Shaping a nanobody against phosphoribosyl-ATP pyrophosphatase

The target, bacterial phosphoribosyl-ATP pyrophosphatase: MSDVLKQLEAVLEERKNADPDSSYVASLHSKGLETILKKVGEEATETVIAAVGGDDGQIVYETADLWFHTMVMLSHKGISHEAVLSELERRFGLSGIEEKASRKG

The starting nanobody: QVQLQESGGGLVQAGGSLRLSCAASGSTHEFFIMGWYRQAPGKQREFVAISNDDRIRYAGSVKGRFTISRDNAKNTVYLQMNSLEPEDTAVYYCNVEQYVVQYWGQGTQVTVSA

Folding the sequences together gives this model.
Amino acid sequence: MSDVLKQLEAVLEERKNADPDSSYVASLHSKGLETILKKVGEEATETVIAAVGGDDGQIVYETADLWFHTMVMLSHKGISHEAVLSELERRFGLSGIEEKASRKG
Amino acid sequence: QVQLQESGGGLVQAGGSLRLSCAASGSTHEFFIMGWYRQAPGKQREFVAISNDDRIRYAGSVKGRFTISRDNAKNTVYLQMNSLEPEDTAVYYCNVEQYVVQYWGQGTQVTVSA
């Protein structure tokens, strides 16, 4: 059901300490935050390109690719994806105007 | 499912060259890591060369003689092996990783005669 992000996070945490020669995730952590952020930016760009001109399958693929690398970023910073989901959930209970006022307060 | 097809192995005299190829199929998406390992009889599988994103690494024993390259449009990785020595005799394995899943080829025999 919605457990896929939890399962992915667990794998990403496990792979942090894996051999960088044989684990993509380990190699990203070994190279450091700037490399991870570059991948996030690249995948965000690919997602935009797919959305403008790609088919639905490509849009889904590039979006998943972006989410994957965003989760590697969170893992590198020690932030759980659940914190992001909690922030999104908080926004459901507030209007756009009210939500912006709350963040600035 | 990702499937790996290796080719290019064989018998060659010392000093000779071979080029190995490994084509990955069953996915339309990029493989982040593609590389080569080898296993001589009675020995552990050892790292040979790896290409990950914008970095290439070689085992010390092959640096300067072997060159890894890849064609991302074909999802294919190559190993150009020059100045081959009898000690390079082994089964050579292709390895790729997509996201968090690793795939291995069945191996191709390289035999270097004195």
């Amino acid at each position: 059901m919605s457990d896929v992000l939890k399962q992915l996070e667990a794998v990403l945490e496990e792979r942090k300490n894996a051999d960088p020669d044989s684990s993509y995730v380990a190699s990203l952590h070994s190279k450091g935050l700037e490399t991870i952020l570059k991948k996030v930016g690249e995948e965000a760009t690919e997602t935009v390109i797919a959305a403008v001109g790609g088919d639905d399958g490509q849009i889904v693929y590039e979006t998943a690719d972006l989410w994957f690398h965003t989760m590697v970023m969170l893992s590198h910073k020690g932030i759980s994806h659940e914190a992001v989901l909690s922030e999104l959930e908080r926004r459901f209970g507030l209007s756009g105007i009210e939500e912006k006022a709350s963040r600035k307060g | 499912q990702v499937q790996l097809q290796e080719s290019g192995g064989g018998l060659v005299q010392a000093g000779g060259s071979l080029r190995l190829s490994c084509a990955a199929s069953g996915s339309t998406h990029e493989f982040f890591i593609m590389g080569w390992y080898r296993q001589a009889p009675g020995k552990q599988r050892e790292f040979v060369a790896i290409s990950n994103d914008d970095r290439i690494r070689y085992a010390g024993s092959v640096k300067g003689r072997f060159t890894i390259s890849r064609d991302n449009a074909k999802n294919t990785v190559y190993l150009q092996m020059n100045s081959l020595e009898p000690e390079d005799t082994a089964v050579y394995y292709c390895n790729v990783e997509q996201y968090v899943v690793q795939y291995w080829g069945q191996g191709t025999q390289v035999t270097v005669s004195a």

The site spanned a target loop, P20 to S23, and helical residues including V11, R15, Y24, S27, K31, K39, Y61, D65 and F68. Numbering is sequential along each chain, with no antibody scheme applied. All structures and binding effects here came from computation, not experiment.

Candidate 1 changed the binder's R to E at position 55 and Y to L at position 99. R55 had no steady contact, while Y99 in CDR3 hydrogen-bonded to the target's Y61 and D65 and lay against F68. The pair was predicted to bind worse than the start, which remained the current lead. No reliable pose emerged, though leucine plainly cannot supply tyrosine's side-chain hydrogen bonds.

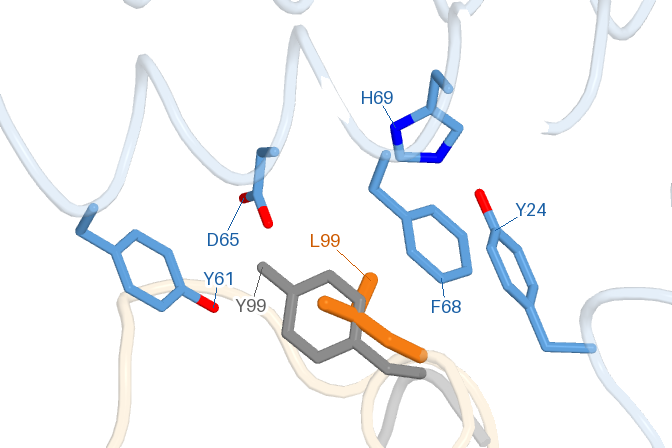
Y to L at position 99 near target Y61, D65 and F68, with the old side chain gray, the new orange and target residues blue. Dashes in these pictures mark polar contacts in a single prediction; the discussion ignores those that don't recur across predictions.

Candidate 2 swapped E to Y at position 97 and V to K at position 100. E97 formed a salt bridge with target R15 and a hydrogen bond to Y24's backbone; V100 nestled against target V11 and F68. Predicted binding fell sharply, and the binder's placement became uncertain. Removing R15's partner and pushing a charge into a greasy patch could each have hurt.

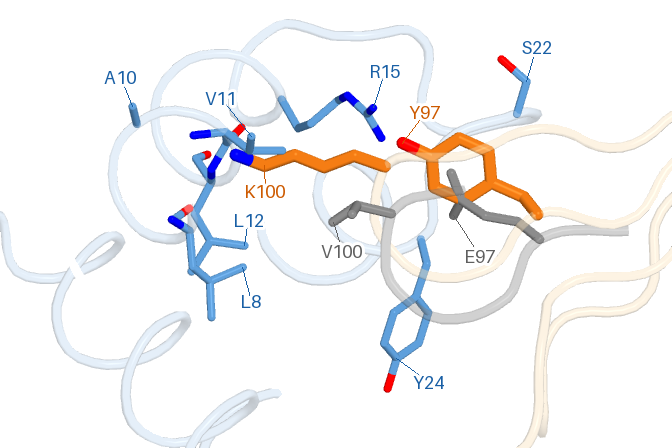
E to Y at position 97 and V to K at position 100, overlaid on the earlier pose near target V11, R15 and Y24.

Candidate 3 made F to H at position 32, which touched target Y24, and I to N at position 50, which touched target D21. The modelled interface improved, and both substitutions entered the current lead. H32 kept the Y24 contact, while N50 hydrogen-bonded to D21's backbone. An amide may suit this polar loop better than a hydrocarbon, although either substitution could have contributed.

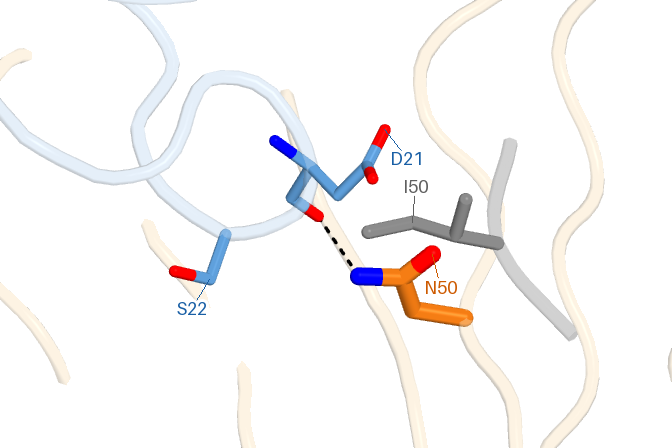
I to N at position 50 beside target D21 and S22.

Candidate 4 tried D to Q at position 54 and R to Y at position 57, both in CDR2. D54 grazed target K31, and R57 formed a salt bridge with target D21. This scored below the current lead. Y57 still touched D21 without the charge pairing, and Q54 had no steady partner. Losing the acid near K31 or adding a bulky ring could explain the drop.

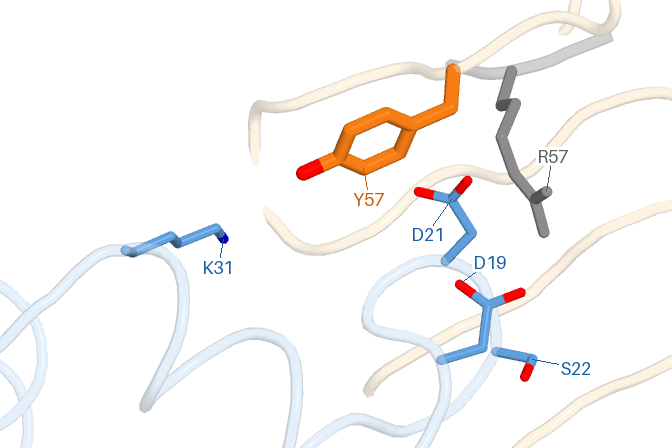
R to Y at position 57 near target D21 and S22.

Candidate 5 introduced I to P at position 33 and N to Y at position 52. I33 rested on target S22, S23 and Y24, and N52 hydrogen-bonded to target S27. The design was predicted to bind far worse, with no dependable pose. Proline may have distorted the backbone, or tyrosine may have crowded the target.

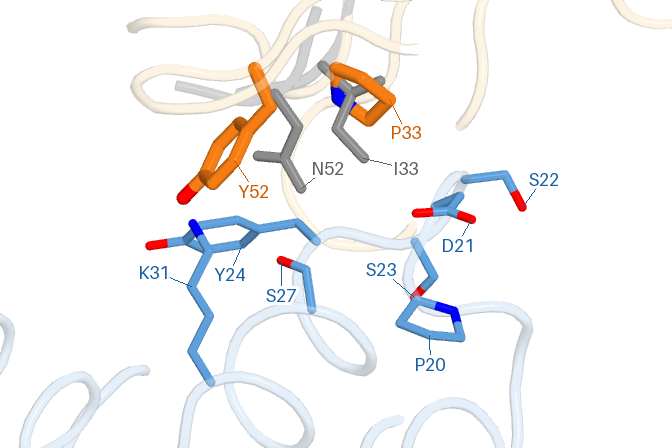
I to P at position 33 and N to Y at position 52, overlaid on the earlier pose near target S22, Y24 and S27.

Candidate 6 changed R to S at position 55 and E to R at position 97. R55 sat near the like-charged target K31, while E97 paired with target R15. Together the substitutions were predicted to be very harmful, and the complex could not be modelled with confidence. Any relief near K31 was probably outweighed by setting one arginine against another.

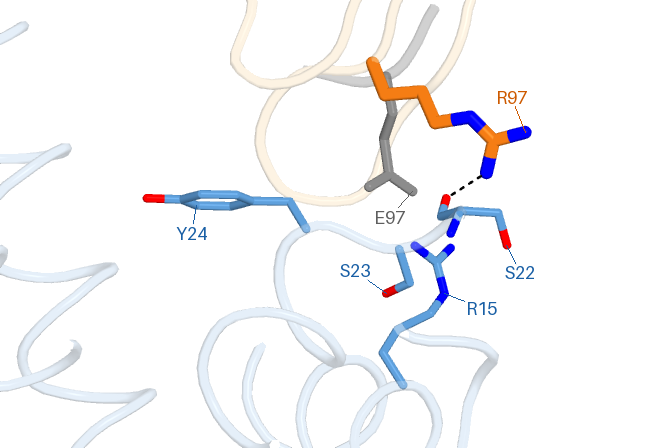
E to R at position 97 near target R15 and Y24.

Candidate 7 combined H to W at position 32, against target Y24, with V to A at position 100, against target V11 and F68. The modelled interface deteriorated badly, leaving no trustworthy pose. Tryptophan might have been too large, and alanine too small to fill the hydrophobic patch.

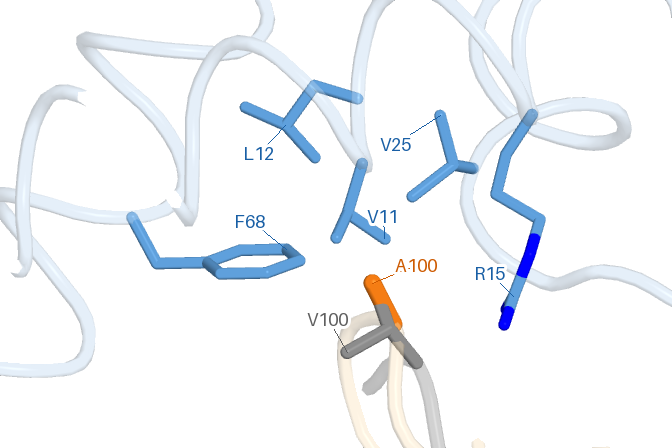
V to A at position 100 near target V11, R15 and F68.

Candidate 8 made N to L at position 52 and R to N at position 57. The old residues held a hydrogen bond to target S27 and a salt bridge to target D21, respectively. The pair was predicted to boost binding and was carried forward. L52 leaned against S27, and N57 stayed in contact with D21. Both polar links proved dispensable, perhaps because the new side chains fitted more snugly.

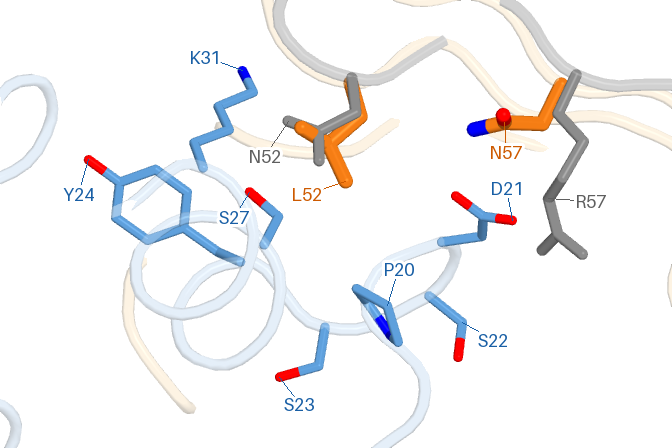
N to L at position 52 and R to N at position 57 near target D21 and S27.

Candidate 9 tried I to F at position 33, which met target S22 through Y24, and N to E at position 50, which bonded to target D21's backbone. It scored far below the current lead and settled into no clear pose. The ring may have been too bulky, while glutamate would place a negative charge beside the acidic D21.

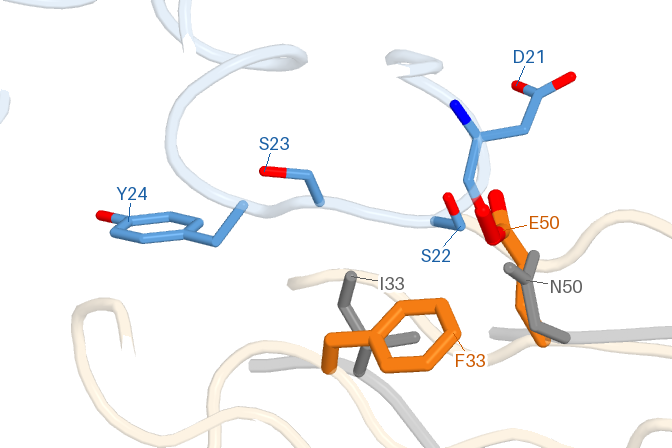
I to F at position 33 and N to E at position 50 near target D21, S22 and Y24.

Candidate 10 swapped H to A at position 29 and Y to I at position 99. H29 touched target Y61, to which Y99 hydrogen-bonded, as it did to D65. The changes were predicted to diminish binding greatly. A29 still reached Y61, and binder D53 gained contact with target Y24, but I99 kept only target F68. Hydrophobic contact alone seemed a poor replacement for tyrosine's hydrogen bonds.

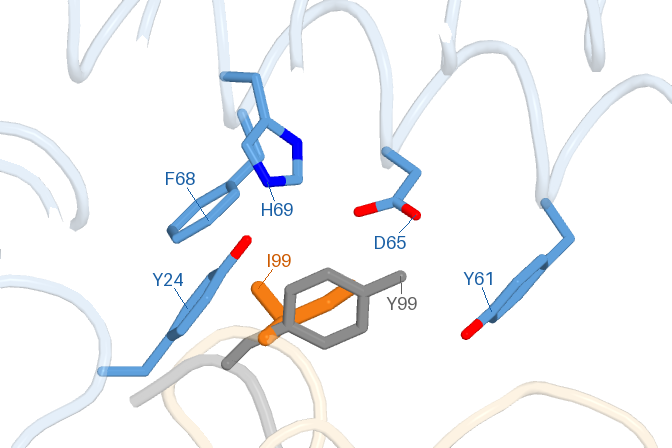
Y to I at position 99 near target Y61, D65 and F68.

Candidate 11 made I to V at position 33 and D to E at position 53. I33 contacted target S22 through Y24, whereas D53 only brushed target Y24 and K31. This was predicted to bind better and became the current lead. V33 retained just Y24, and binder L52 picked up S22. E53 lay against Y24 and formed a salt bridge with target K39, plausibly thanks to its extra methylene, though neither substitution was tested alone.

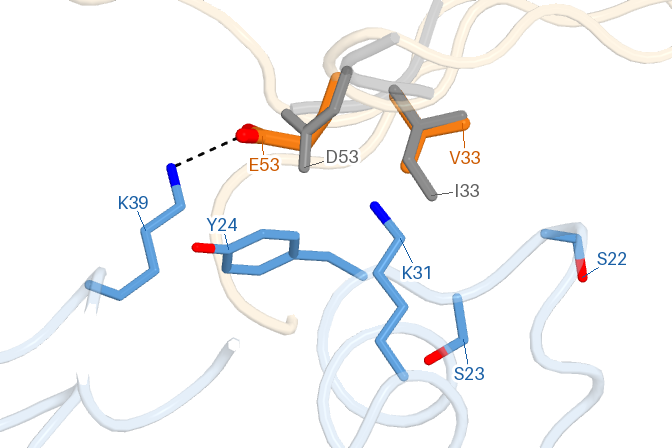
I to V at position 33 and D to E at position 53 near target Y24 and K39.

Candidate 12 changed T to D at position 28, which had no steady contact, and H to L at position 29, which touched target Y61. The modelled interface deteriorated markedly. Binder D28 and E30 now hydrogen-bonded to Y61, but L29 lost contact and binder Y99 lost its own bond to Y61. The new bonds apparently did not repay that rearrangement.

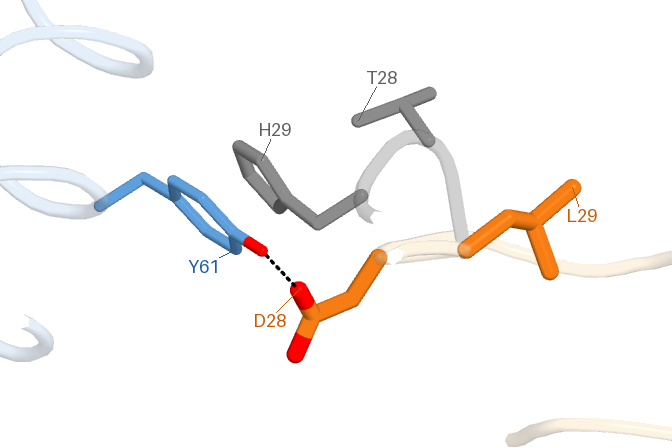
T to D at position 28 and H to L at position 29 near target Y61, with the old binder overlaid on the new pose.

Candidate 13 trimmed V to A at position 33 and E to G at position 97. V33 touched target Y24, while E97 linked target R15 and Y24's backbone. The result was predicted to bind much worse. Neither small residue kept a steady contact, although binder L52 reached Y24. Both were probably too short to bridge the gap.

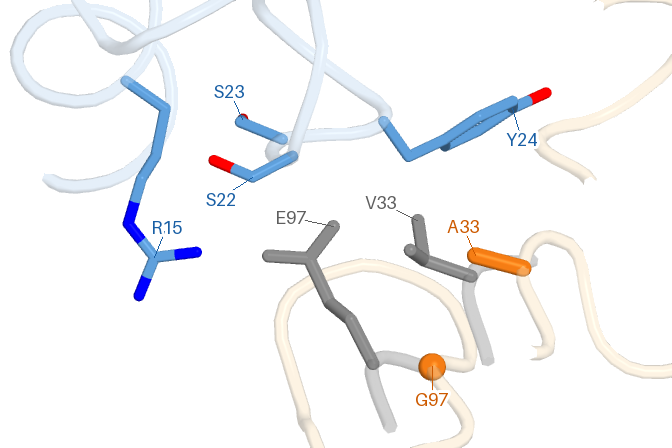
V to A at position 33 and E to G at position 97 near target R15 and Y24.

Candidate 14 paired L to A at position 52 with Y to W at position 99. L52 covered target D21, S22 and S27; Y99 bonded to target Y61 and D65. It scored well below the current lead. W99 touched Y61, A64, D65 and F68 but hydrogen-bonded only to D65. A52 lost its contacts, and binder E53 left target Y24. Weakened CDR2 packing or the missing Y61 bond may have been responsible.

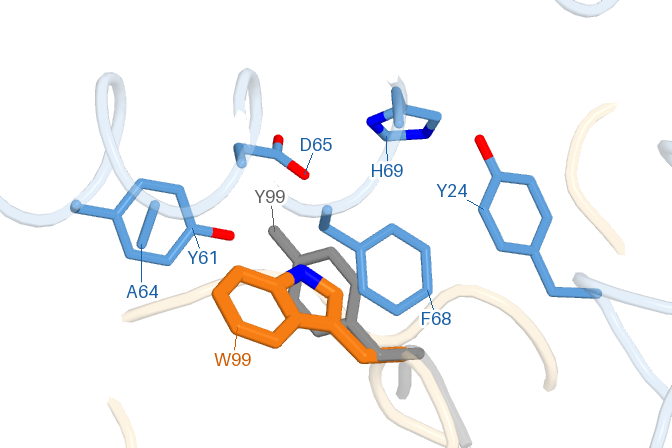
Y to W at position 99 near target Y61, A64, D65 and F68.

Candidate 15 made N to G at position 50 and D to S at position 54. N50 bonded to target D21's backbone, and D54 formed a salt bridge with target K31. The substitutions were predicted to be strongly harmful. Both links vanished, and binder L52 slipped off D21 and S22. New contacts from binder V33 to S22 and R55 to S27 seemingly could not compensate.

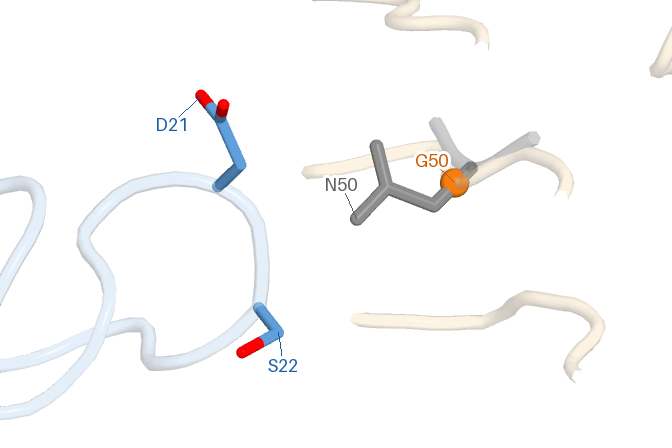
N to G at position 50 beside target D21 and S22.

Candidate 16 tried T to D at position 28, still without a steady partner, and D to E at position 54, which paired with target K31. The pair was predicted to be harmless but no improvement, so the current lead stayed. D28 made no lasting contact, and E54 only skimmed K31. Keeping the negative charge may have sufficed. D28's tolerance here also pointed toward L29 as the problem in candidate 12.

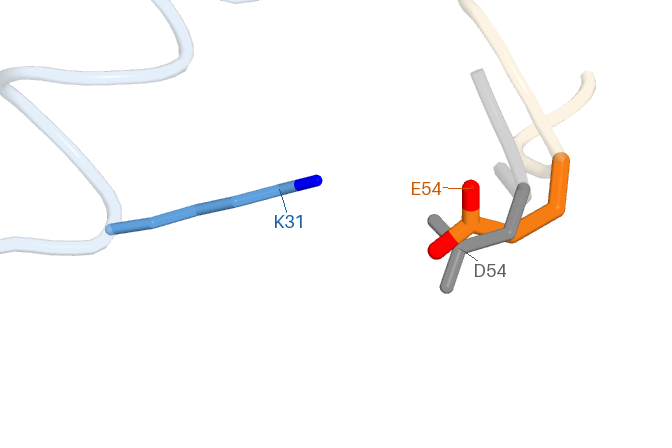
D to E at position 54 beside target K31.

Candidate 17 swapped E to Y at position 53 and E to L at position 97. These glutamates paired with target K39 and R15, respectively, and both contacted Y24. Predicted binding dropped steeply, with no convincing pose. Losing both charge pairs was the likely cause.

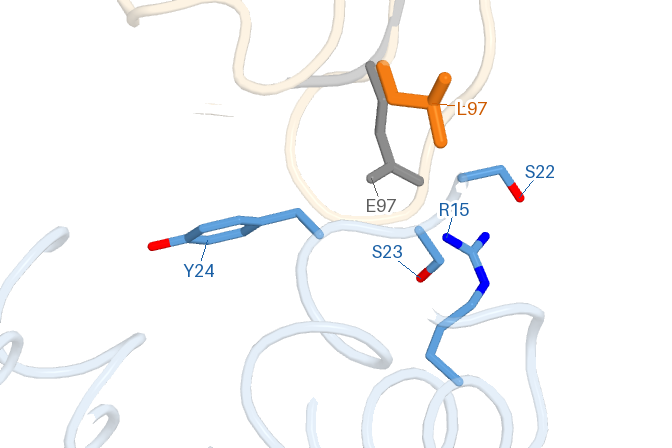
E to L at position 97, overlaid on the earlier pose near target R15 and Y24.

The best design overall was candidate 11, which carried H32, V33, N50, L52, E53 and N57. It had a confidently modelled interface and was predicted to bind far better than the start.

Its sequence: QVQLQESGGGLVQAGGSLRLSCAASGSTHEFHVMGWYRQAPGKQREFVANSLEDRINYAGSVKGRFTISRDNAKNTVYLQMNSLEPEDTAVYYCNVEQYVVQYWGQGTQVTVSA

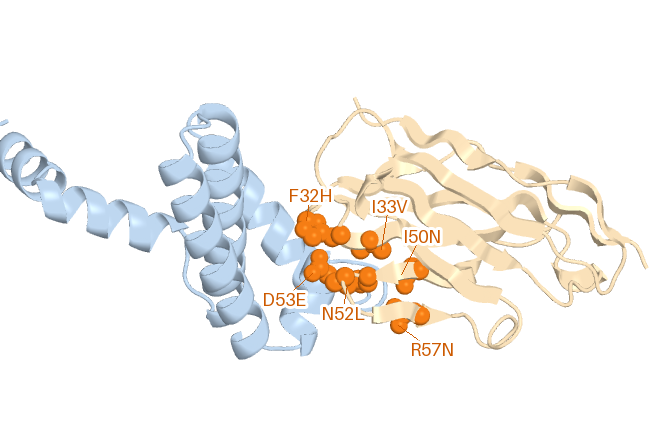
The final complex, with the target pale blue, the binder pale orange and side chains that differ from the start as orange spheres.

What did this target want? The predictions favored a CDR3 with E97 pairing with target R15, Y99 hydrogen-bonding to Y61 and D65, and hydrophobic V100 against V11 and F68. Every candidate altering one of these scored lower, although each also carried a second substitution.

In CDR1, they favored H29 against target Y61 and moderately sized H32 and V33 against Y24. In CDR2, they favored acids at positions 53 and 54 facing K39 and K31, neutral amides at 50 and 57 beside D21, and leucine at 52 across the loop and S27. Binder R55 completed the final interface by bonding to P20's backbone and pairing with D21.

The predictions argued against large aromatic rings at binder positions 32, 33, 52 and 57, against shrinking 33, 50, 52 or 100 to alanine or glycine, and against an acid at 50 or a base at 97 or 100.